The target is 6,7-dimethyl-8-ribityllumazine synthase, an enzyme of riboflavin biosynthesis, and its chain reads: MRFAIVRSRFNAPITQALLDGARRGFADAKIESDLVDDYEVPGAFELPVAALWLAQTKKYNAIVCLGCVVRGQTPHFEYVAREAARGIADVALRTGTPVMFGVLTTDTLEQAQARADAAGASASSHAEAQTRSNKGYEAAQSAVDMALLRRKFDI

The starting design is a 65-residue minibinder: FDEYYYMFMYFFYLLEYVAESGDPRARRRLRRAFAALSREVSKSDDPEALEMLRELTAEHNRVFS

Predicted structure:
């Protein structure tokens, strides 16, 4: 199975942490690193169109979108966050390719950092705590699960 | 935590979108995807997974009622 990651450049330290988590999530799911392609866009507003283009190639079993939008960092925060969420869901449901919404939409930068980190989730081991609390890790695991579900039921 | 947790969260997110959208193609695709998820999770003997499926099913039925 082949996957794509589309990462927003805005808030790069946080979105890099999300990318690292997503890469671990695919690795833990036994997806070889050369079967996961990375792409970059300027911000979360560009994630839906990039996901659409990738889904239209028919190369990918699922797509992971990664981004971070924090209230006060951009005008019209609610609009950007809402349109990213709706656009990504629309791409998934119109194309039939699962597209994971790995975009942090928070009131503060501290909240975004916590959700791109080990904080905020319980785990049974130190390594699991660091990887499983990461929204990018969660998105990658969901991408693999959805790709397998789709294949098993031919949907 | 169970192996279905992330899929449940993804389906809740898709249901939120479909509830607002009204797009009949999107609704049909999500209905089929949910049926596949429900069949797969129903094979589990994990009580937590089955409880989460019950909650997701209730939300699905509210959206598609």
């Amino acid at each position: 199975m082949r996957f794509a990651i589309v990462r927003s450049r805005f808030n790069a330290p946080i979105t890099q942490a999300l990318l690292d988590g997503a890469r671990r999530g695919f690795a833990d799911a036994k997806i070889e690193s050369d079967l996961v392609d990375d792409y970059e866009v300027p911000g979360a507003f560009e994630l839906p169109v990039a996901a659409l283009w990738l889904a239209q190639t028919k190369k990918y079993n699922a797509i992971v979108c990664l981004g971070c939008v924090v209230r006060g960092q951009t005008p019209h925060f609610e609009y950007v966050a809402r349109e990213a969420a709706r656009g990504i869901a629309d791409v998934a449901l119109r194309t039939g390719t699962p597209v994971m919404f790995g975009v942090l939409t928070t009131d503060t930068l501290e909240q975004a950092q916590a959700r791109a980190d080990a904080a905020g989730a319980s785990a049974s081991s130190h390594a699991e705590a660091q990887t499983r609390s990461n929204k990018g890790y969660e998105a990658a695991q969901s991408a693999v699960d959805m790709a397998l579900l789709r294949r098993k039921f031919d949907i | 935590f169970d192996e279905y947790y992330y899929m449940f969260m993804y389906f809740f997110y898709l249901l939120e979108y479909v509830a607002e959208s009204g797009d009949p193609r999107a609704r049909r695709r999500l209905r089929r995807a949910f049926a596949a998820l429900s069949r797969e999770v129903s094979k589990s003997d994990d009580p937590e997974a089955l409880e989460m499926l019950r909650e997701l099913t209730a939300e699905h039925n509210r959206v598609f009622s």

The site is a largely hydrophobic surface of the target. One helix supplies Ala85, Ala89 and Leu93, another supplies Met146, Leu149 and Phe153, and between them runs a strand bearing Val99, Met100 and Phe101. Charged residues, among them Arg86, Asp90, Arg94, Glu138, Asp145 and Lys152, line the rim. The binder lays its aromatic-rich first helix across this surface, with its second helix alongside, reaching from Leu93 to Phe153.

All structures here are predictions, and every verdict on binding is computed from them rather than measured. Each step mutates the parent, meaning the best design so far, and is judged against it.

The first step, Y13L, is predicted to destabilize the complex severely. The binder's Tyr13 lies against the target's Ala85, Ala89 and Phe101 and hydrogen bonds to the backbone of both alanines. With leucine there, the binder can no longer be placed reliably. Leucine is still hydrophobic, but it is shorter and has neither ring nor hydroxyl, and this step cannot say which loss matters.

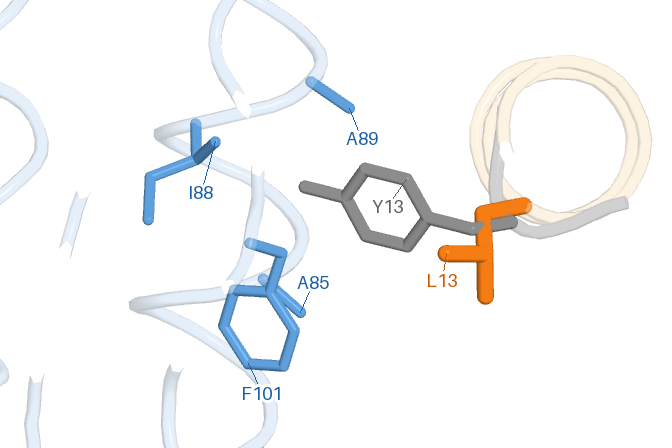
Y13L beside target Ala85, Ile88, Ala89 and Phe101, with the old side chain gray, the new one orange and the target's residues blue. In every panel, a dashed line is a polar contact in that particular model; only those that persist from model to model count as bonds in the text.

Y10F+L14I comes next and is a far poorer predicted binder, without a trustworthy bound arrangement. In the parent, Tyr10 rests on the target's Val99, Met100 and Met146 and hydrogen bonds to the Val99 backbone, while Leu14 covers Ala89 and Leu93. Phenylalanine cannot make that bond, and isoleucine moves the side-chain branch next to the helix backbone. Either change could be responsible.

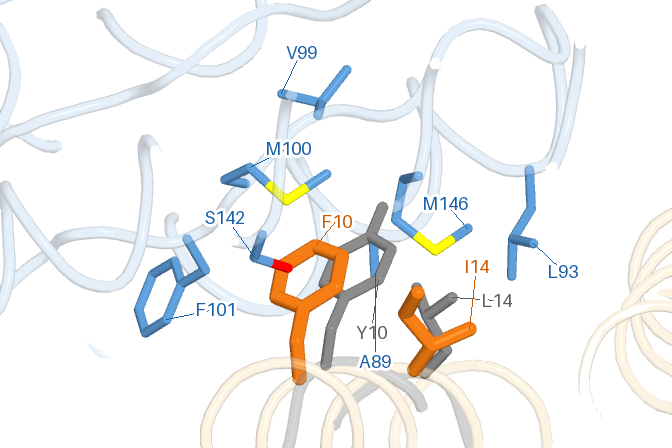
Y10F+L14I laid onto the parent's pose, near target Ala89, Leu93, Val99, Met100 and Met146.

Y10V+A36W is predicted to be strongly deleterious, and the docking is again uncertain. Valine at binder position 10 is probably too short to reach the target strand. Ala36, on the second helix, sits against the target's Leu149 and Phe153, where a tryptophan may not fit. A cavity and a clash are both plausible, and the pair does not separate them.

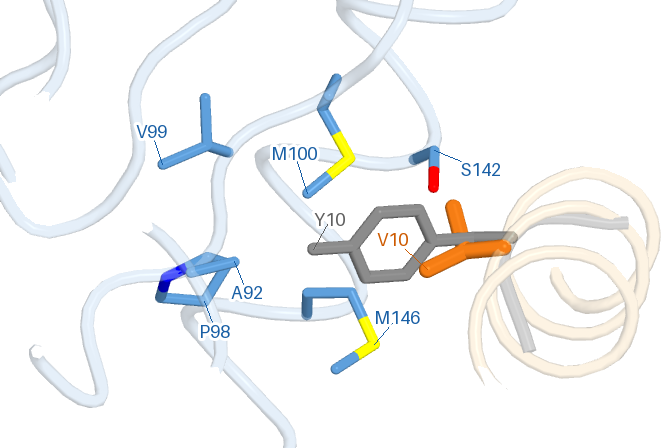
Y10V laid onto the parent's pose, with target Val99, Met100, Ser142 and Met146.

With R29K+L30A, the prediction is a large destabilization and no dependable model of the complex. The binder's Arg29 lies along the target's Leu93 and Gly96 and hydrogen bonds to the Leu93 backbone at the end of that helix. Lysine keeps the charge but has less reach and fewer donors. Leu30 only grazes Leu93, though alanine there might also loosen the binder's own core.

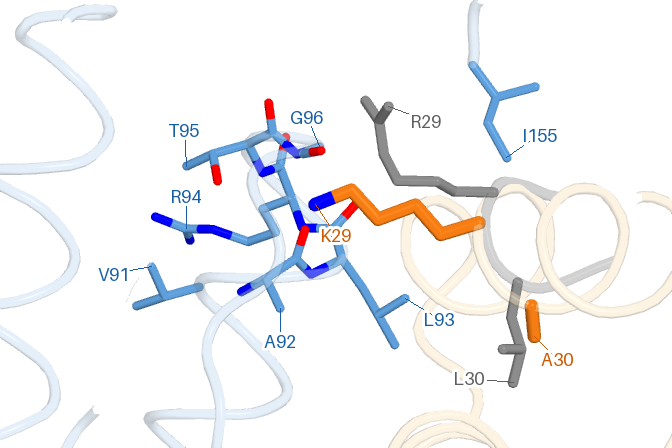
R29K+L30A laid onto the parent's pose, around target Leu93, Arg94, Thr95 and Gly96.

A26I is predicted to stabilize the complex greatly. The binder's Ala26 touches only the target's Leu93, whereas isoleucine keeps that contact and extends to Arg94, presumably burying more nonpolar surface at the rim. Other contacts shift too. Binder Asp23 is no longer close to the like-charged target Asp90, and binder Phe1 meets Ser124. Tyr6 trades the target's Gln141 and Ser142 for Ser122 and a hydrogen bond to the Ala123 backbone. Some of the gain may therefore come from a small resettling of the whole binder. This variant becomes the parent.

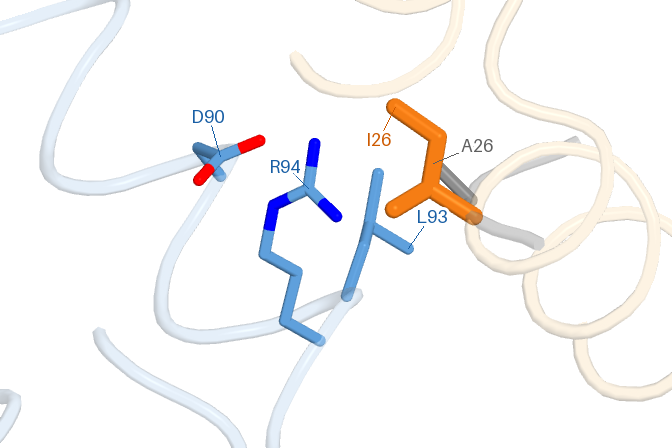
A26I with target Asp90, Leu93 and Arg94.

On this background, Y13F is predicted to be neutral. Phenylalanine gives up the hydrogen bonds to the target backbone but still contacts Ala85, Ala89 and Phe101, and adds Ile88. Farther off, binder Phe1 gains Ala123 and His126, and Tyr6 loses Ser122. Set beside the leucine result, this suggests that position 13 needs the broad aromatic ring much more than the hydroxyl. The parent keeps its tyrosine.

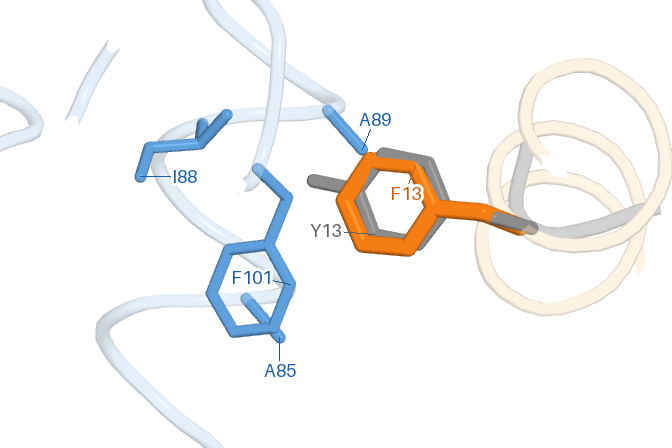
Y13F among target Ala85, Ile88, Ala89 and Phe101.

Y17E+I26Q makes a much poorer predicted binder, whose position on the target is unresolved. The binder's Tyr17 lies over Arg86, Ala89 and Asp90 and hydrogen bonds to Asp90. Glutamate might pair with Arg86, but it removes the ring and brings a negative charge toward Asp90. Glutamine meanwhile puts a polar amide where Ile26 covers Leu93. Both changes look costly, in unknown proportions.

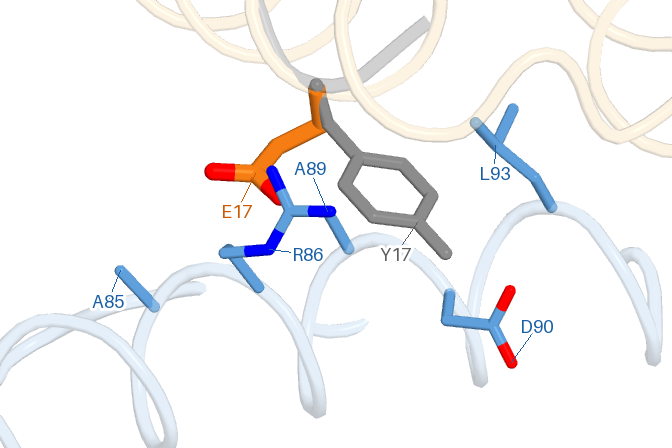
Y17E laid onto the parent's pose, facing target Arg86, Ala89, Asp90 and Leu93.

The pair Y6F+Y10N is predicted to destabilize the complex heavily, leaving no credible docked structure. Phenylalanine cannot make the hydrogen bonds that binder Tyr6 forms with the target's Glu138 and the Ala123 backbone. Asparagine at position 10 can hydrogen bond, but is probably too short and polar to stand in for a ring against Met100 and Met146. Suspicion gathers on Tyr10, although it has only been changed in company.

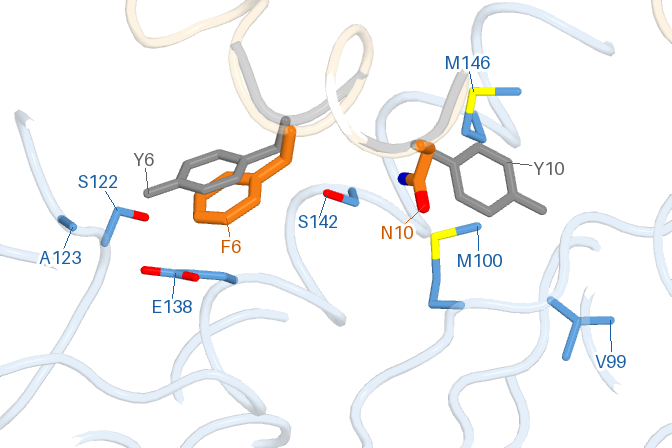
Y6F+Y10N laid onto the parent's pose, with target Val99, Met100, Ala123, Glu138 and Met146.

R29N, made alone, is predicted to be strongly deleterious. Asparagine keeps the hydrogen bond to the target's Leu93 backbone but loses the contacts that the long arginine makes with Leu93 and Gly96. Binder Phe1 also leaves Ser124. The lost packing may contribute in this parent, but these are modest changes for so large an effect.

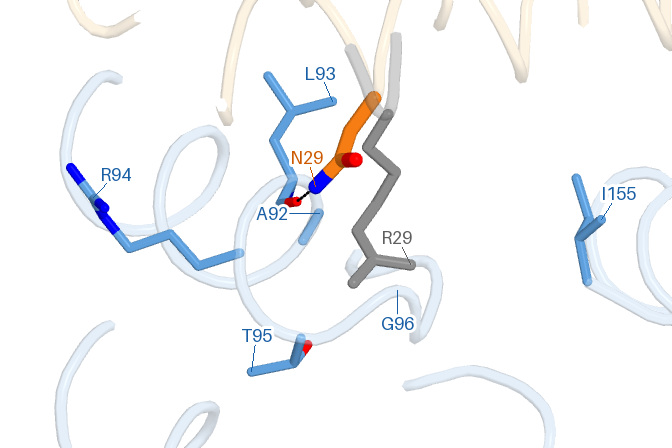
R29N beside target Leu93, Arg94, Thr95 and Gly96.

I26D+E40Y is predicted to destabilize the complex sharply, and no well-defined binding mode remains. Aspartate replaces the binder's hydrophobic contact on Leu93 with a charge, not far from the target's Asp90. At the other end of the second helix, Glu40 lies against Leu149 and Phe153 and forms a salt bridge with Lys152, which tyrosine cannot do. Either loss could account for the result.

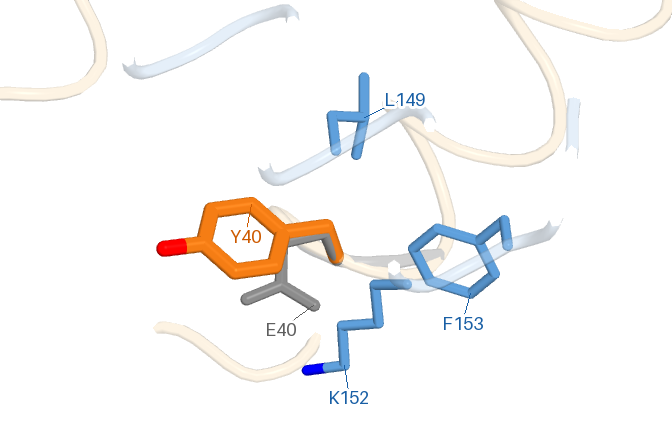
E40Y laid onto the parent's pose, next to target Leu149, Lys152 and Phe153.

The single mutation L14V yields a far poorer predicted binder, which cannot be docked with any certainty. Binder Leu14 spans the target's Ala89 and Leu93 in the middle of the interface. Valine is a carbon shorter and, like the isoleucine tried earlier, is β-branched and less comfortable in a helix. The position seems to need leucine's shape as well as its hydrophobicity. It also follows that Y10F need not have caused the earlier loss.

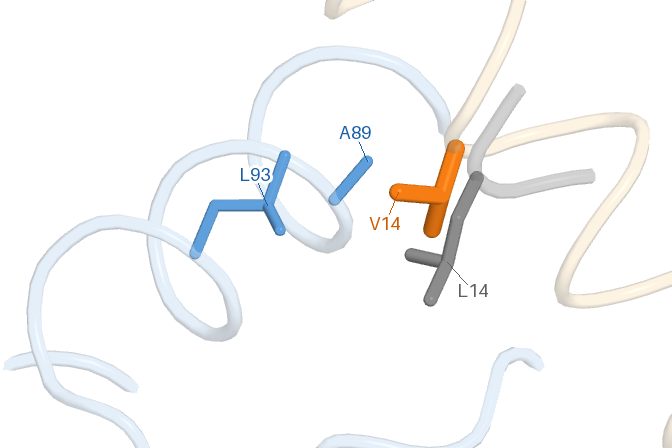
L14V opposite target Ala89 and Leu93.

L30Y+R39K is predicted to be beneficial. Binder Lys39 rests on the target's Phe153 just as the arginine does, Tyr30 only skims the Leu93 that Leu30 contacts in the parent, and binder Leu37 eases away from Leu149. These contacts do not explain the gain, and neither mutation can be credited alone. Both are carried forward with Ile26 in the new parent.

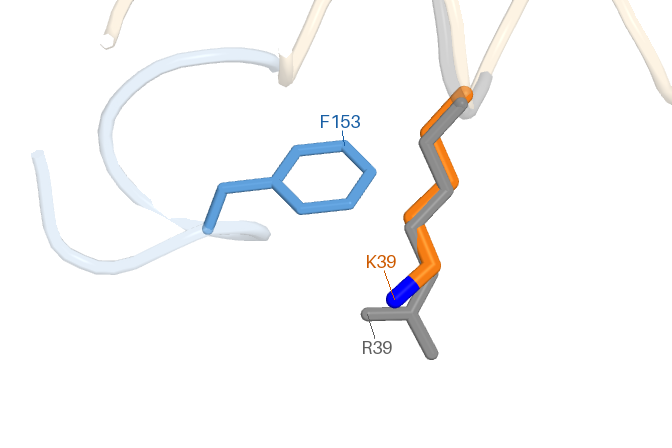
R39K against target Phe153.

Y6R is predicted to leave stability essentially unchanged. The binder's tyrosine contacts Ser122 and hydrogen bonds to Glu138 and the Ala123 backbone. Arginine turns instead to Gln141 and Ser142 and forms a salt bridge with Asp145. This polar edge of the target apparently offers alternative partners of similar worth, which makes Y10N the likelier cause in the earlier Y6F+Y10N pair. Tyr6 stays.

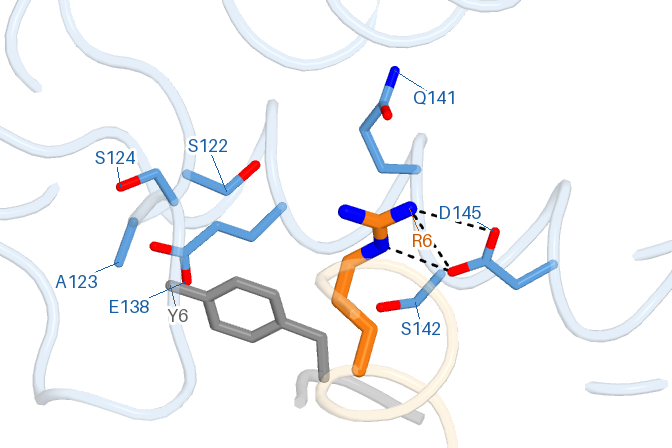
Y6R among target Ser122, Ala123, Glu138, Gln141, Ser142 and Asp145.

Y13F, tried on the current parent, is again predicted to be neutral. As before, the binder's ring stays against the target's Ala85, Ala89 and Phe101, picking up Ile88 as the backbone hydrogen bonds go. Agreement on two backgrounds strengthens the inference that the ring does most of the work. The mutation is not adopted.

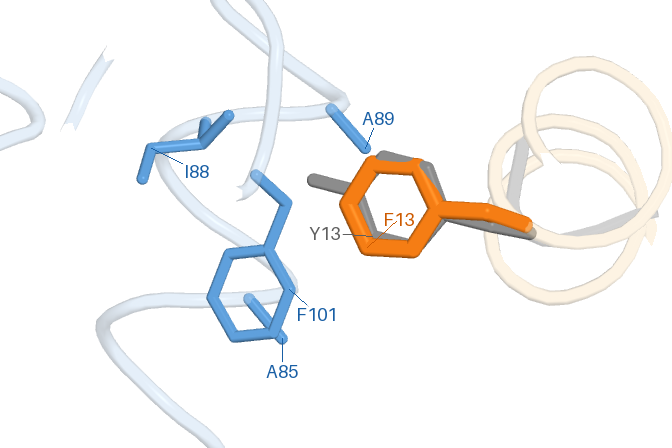
Y13F with target Ala85, Ile88, Ala89 and Phe101.

R25E+L37V is predicted to be deleterious. Binder Arg25 has no lasting contact with the target, and glutamate merely brushes Arg94. Leu37 has a marginal contact with the target's Leu149, which valine loses. The effects spread further: binder Arg29 shifts its packing from Leu93 to Arg94, Met7 leaves Asp145, and Tyr6 exchanges its hydrogen bond to Glu138 for one to Ser122, also touching Ser142. The binder seems to sit a little differently, and the parent is retained.

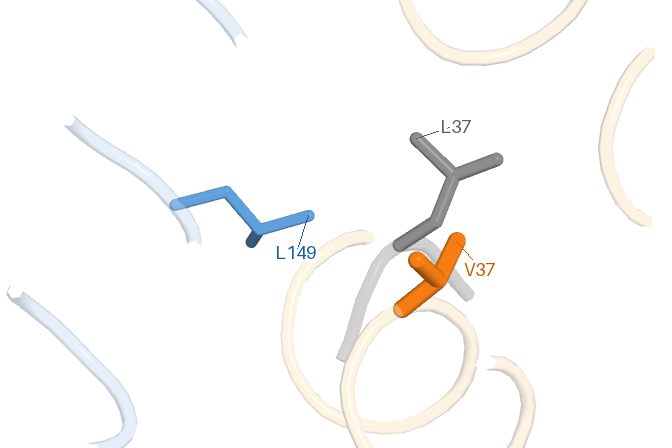
L37V near target Leu149.

R25E by itself is predicted to be neutral and is not kept. Neither side chain engages the target consistently, despite the nearby Arg94, and the one loss is the contact of binder Arg29 with Gly96. That points to L37V as the likely cause in the previous step. Since Leu37 hardly reaches the target, it may matter by supporting the binder's helices.

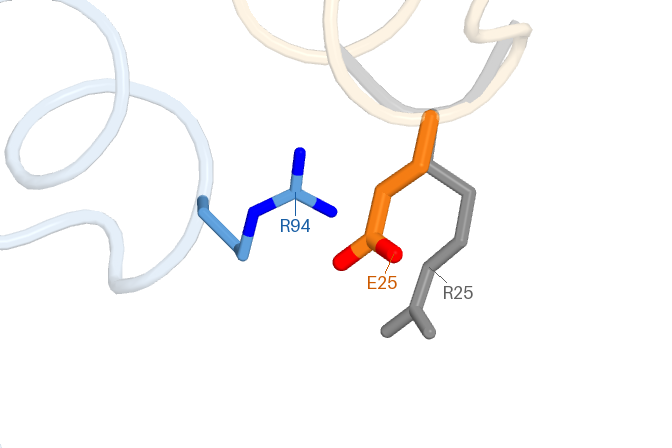
R25E and target Arg94.

For E16A, the prediction is no appreciable change in stability. Position 16 is on the binder's first helix, but neither glutamate nor alanine makes a persistent contact with the target. Removing a charge outside the interface would be expected to do little, and the parent stands.

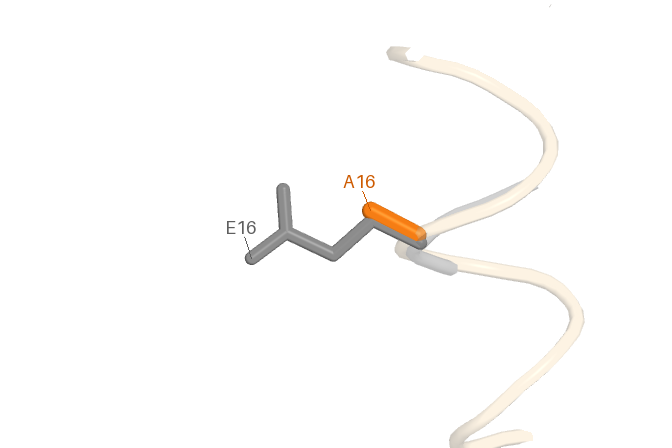
E16A, with no target residue close enough to be drawn.

R29N, now in the parent carrying Tyr30 and Lys39, is predicted to be neutral. Asparagine again keeps the hydrogen bond to the target's Leu93 backbone and loses the packing against Leu93 and Gly96. This time, however, binder Tyr30 settles onto Leu93, which may make up the difference. The need for arginine thus appears to depend on the background, and the parent keeps Arg29.

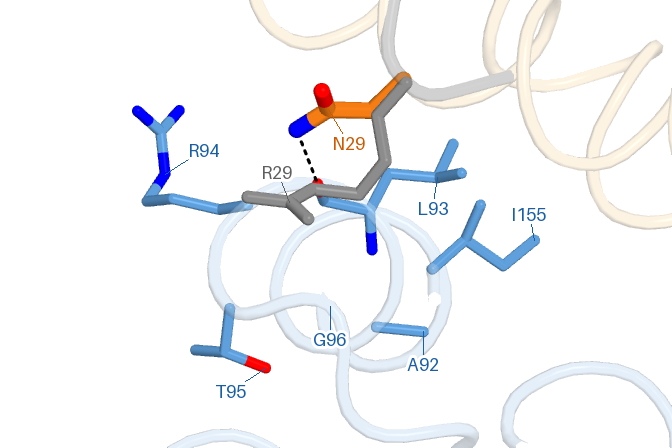
R29N with target Leu93, Arg94, Thr95 and Gly96.

The best design of the run is A26I+L30Y+R39K, a far better predicted binder than the starting design, with a confidently modelled interface: FDEYYYMFMYFFYLLEYVAESGDPRIRRRYRRAFAALSKEVSKSDDPEALEMLRELTAEHNRVFS

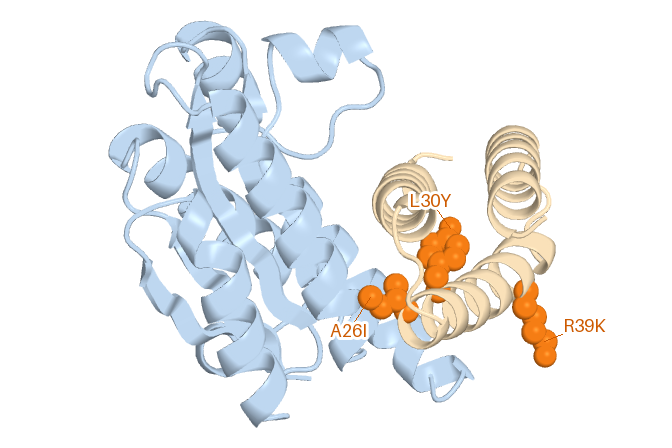
The whole final complex, with the target pale blue, the binder pale orange and the side chains changed by A26I+L30Y+R39K as orange spheres.

For this target, the predictions favor a binder that covers the hydrophobic stretch from Ala85 to Leu93 closely. That means an aromatic ring, tyrosine or phenylalanine, at binder position 13, leucine at 14, and isoleucine rather than alanine at 26, against Leu93 and Arg94. Tyr10, bonded to the Val99 backbone, and Tyr17, bonded to Asp90, look worth keeping, although neither was tested alone. Position 29 bonds to the Leu93 backbone, and arginine is the safer choice there, since asparagine is tolerated only with Tyr30 and Lys39 present.

In the final model, binder Met7, Phe11, Ala36, Lys39 and Glu40 cover the patch formed by Met146, Leu149 and Phe153. Binder Glu20, Asp23 and Glu40 pair with the target's Arg86, Arg94 and Lys152 at the rim. Positions 6, 16 and 25 accept the substitutions tried singly. The predictions disfavor leucine at 13, valine at 14 and probably valine at 37. With the weaker evidence of paired mutations, they also argue against small or polar residues at 10, polar or acidic ones at 17 and 26, and bulky aromatics at 36 and 40.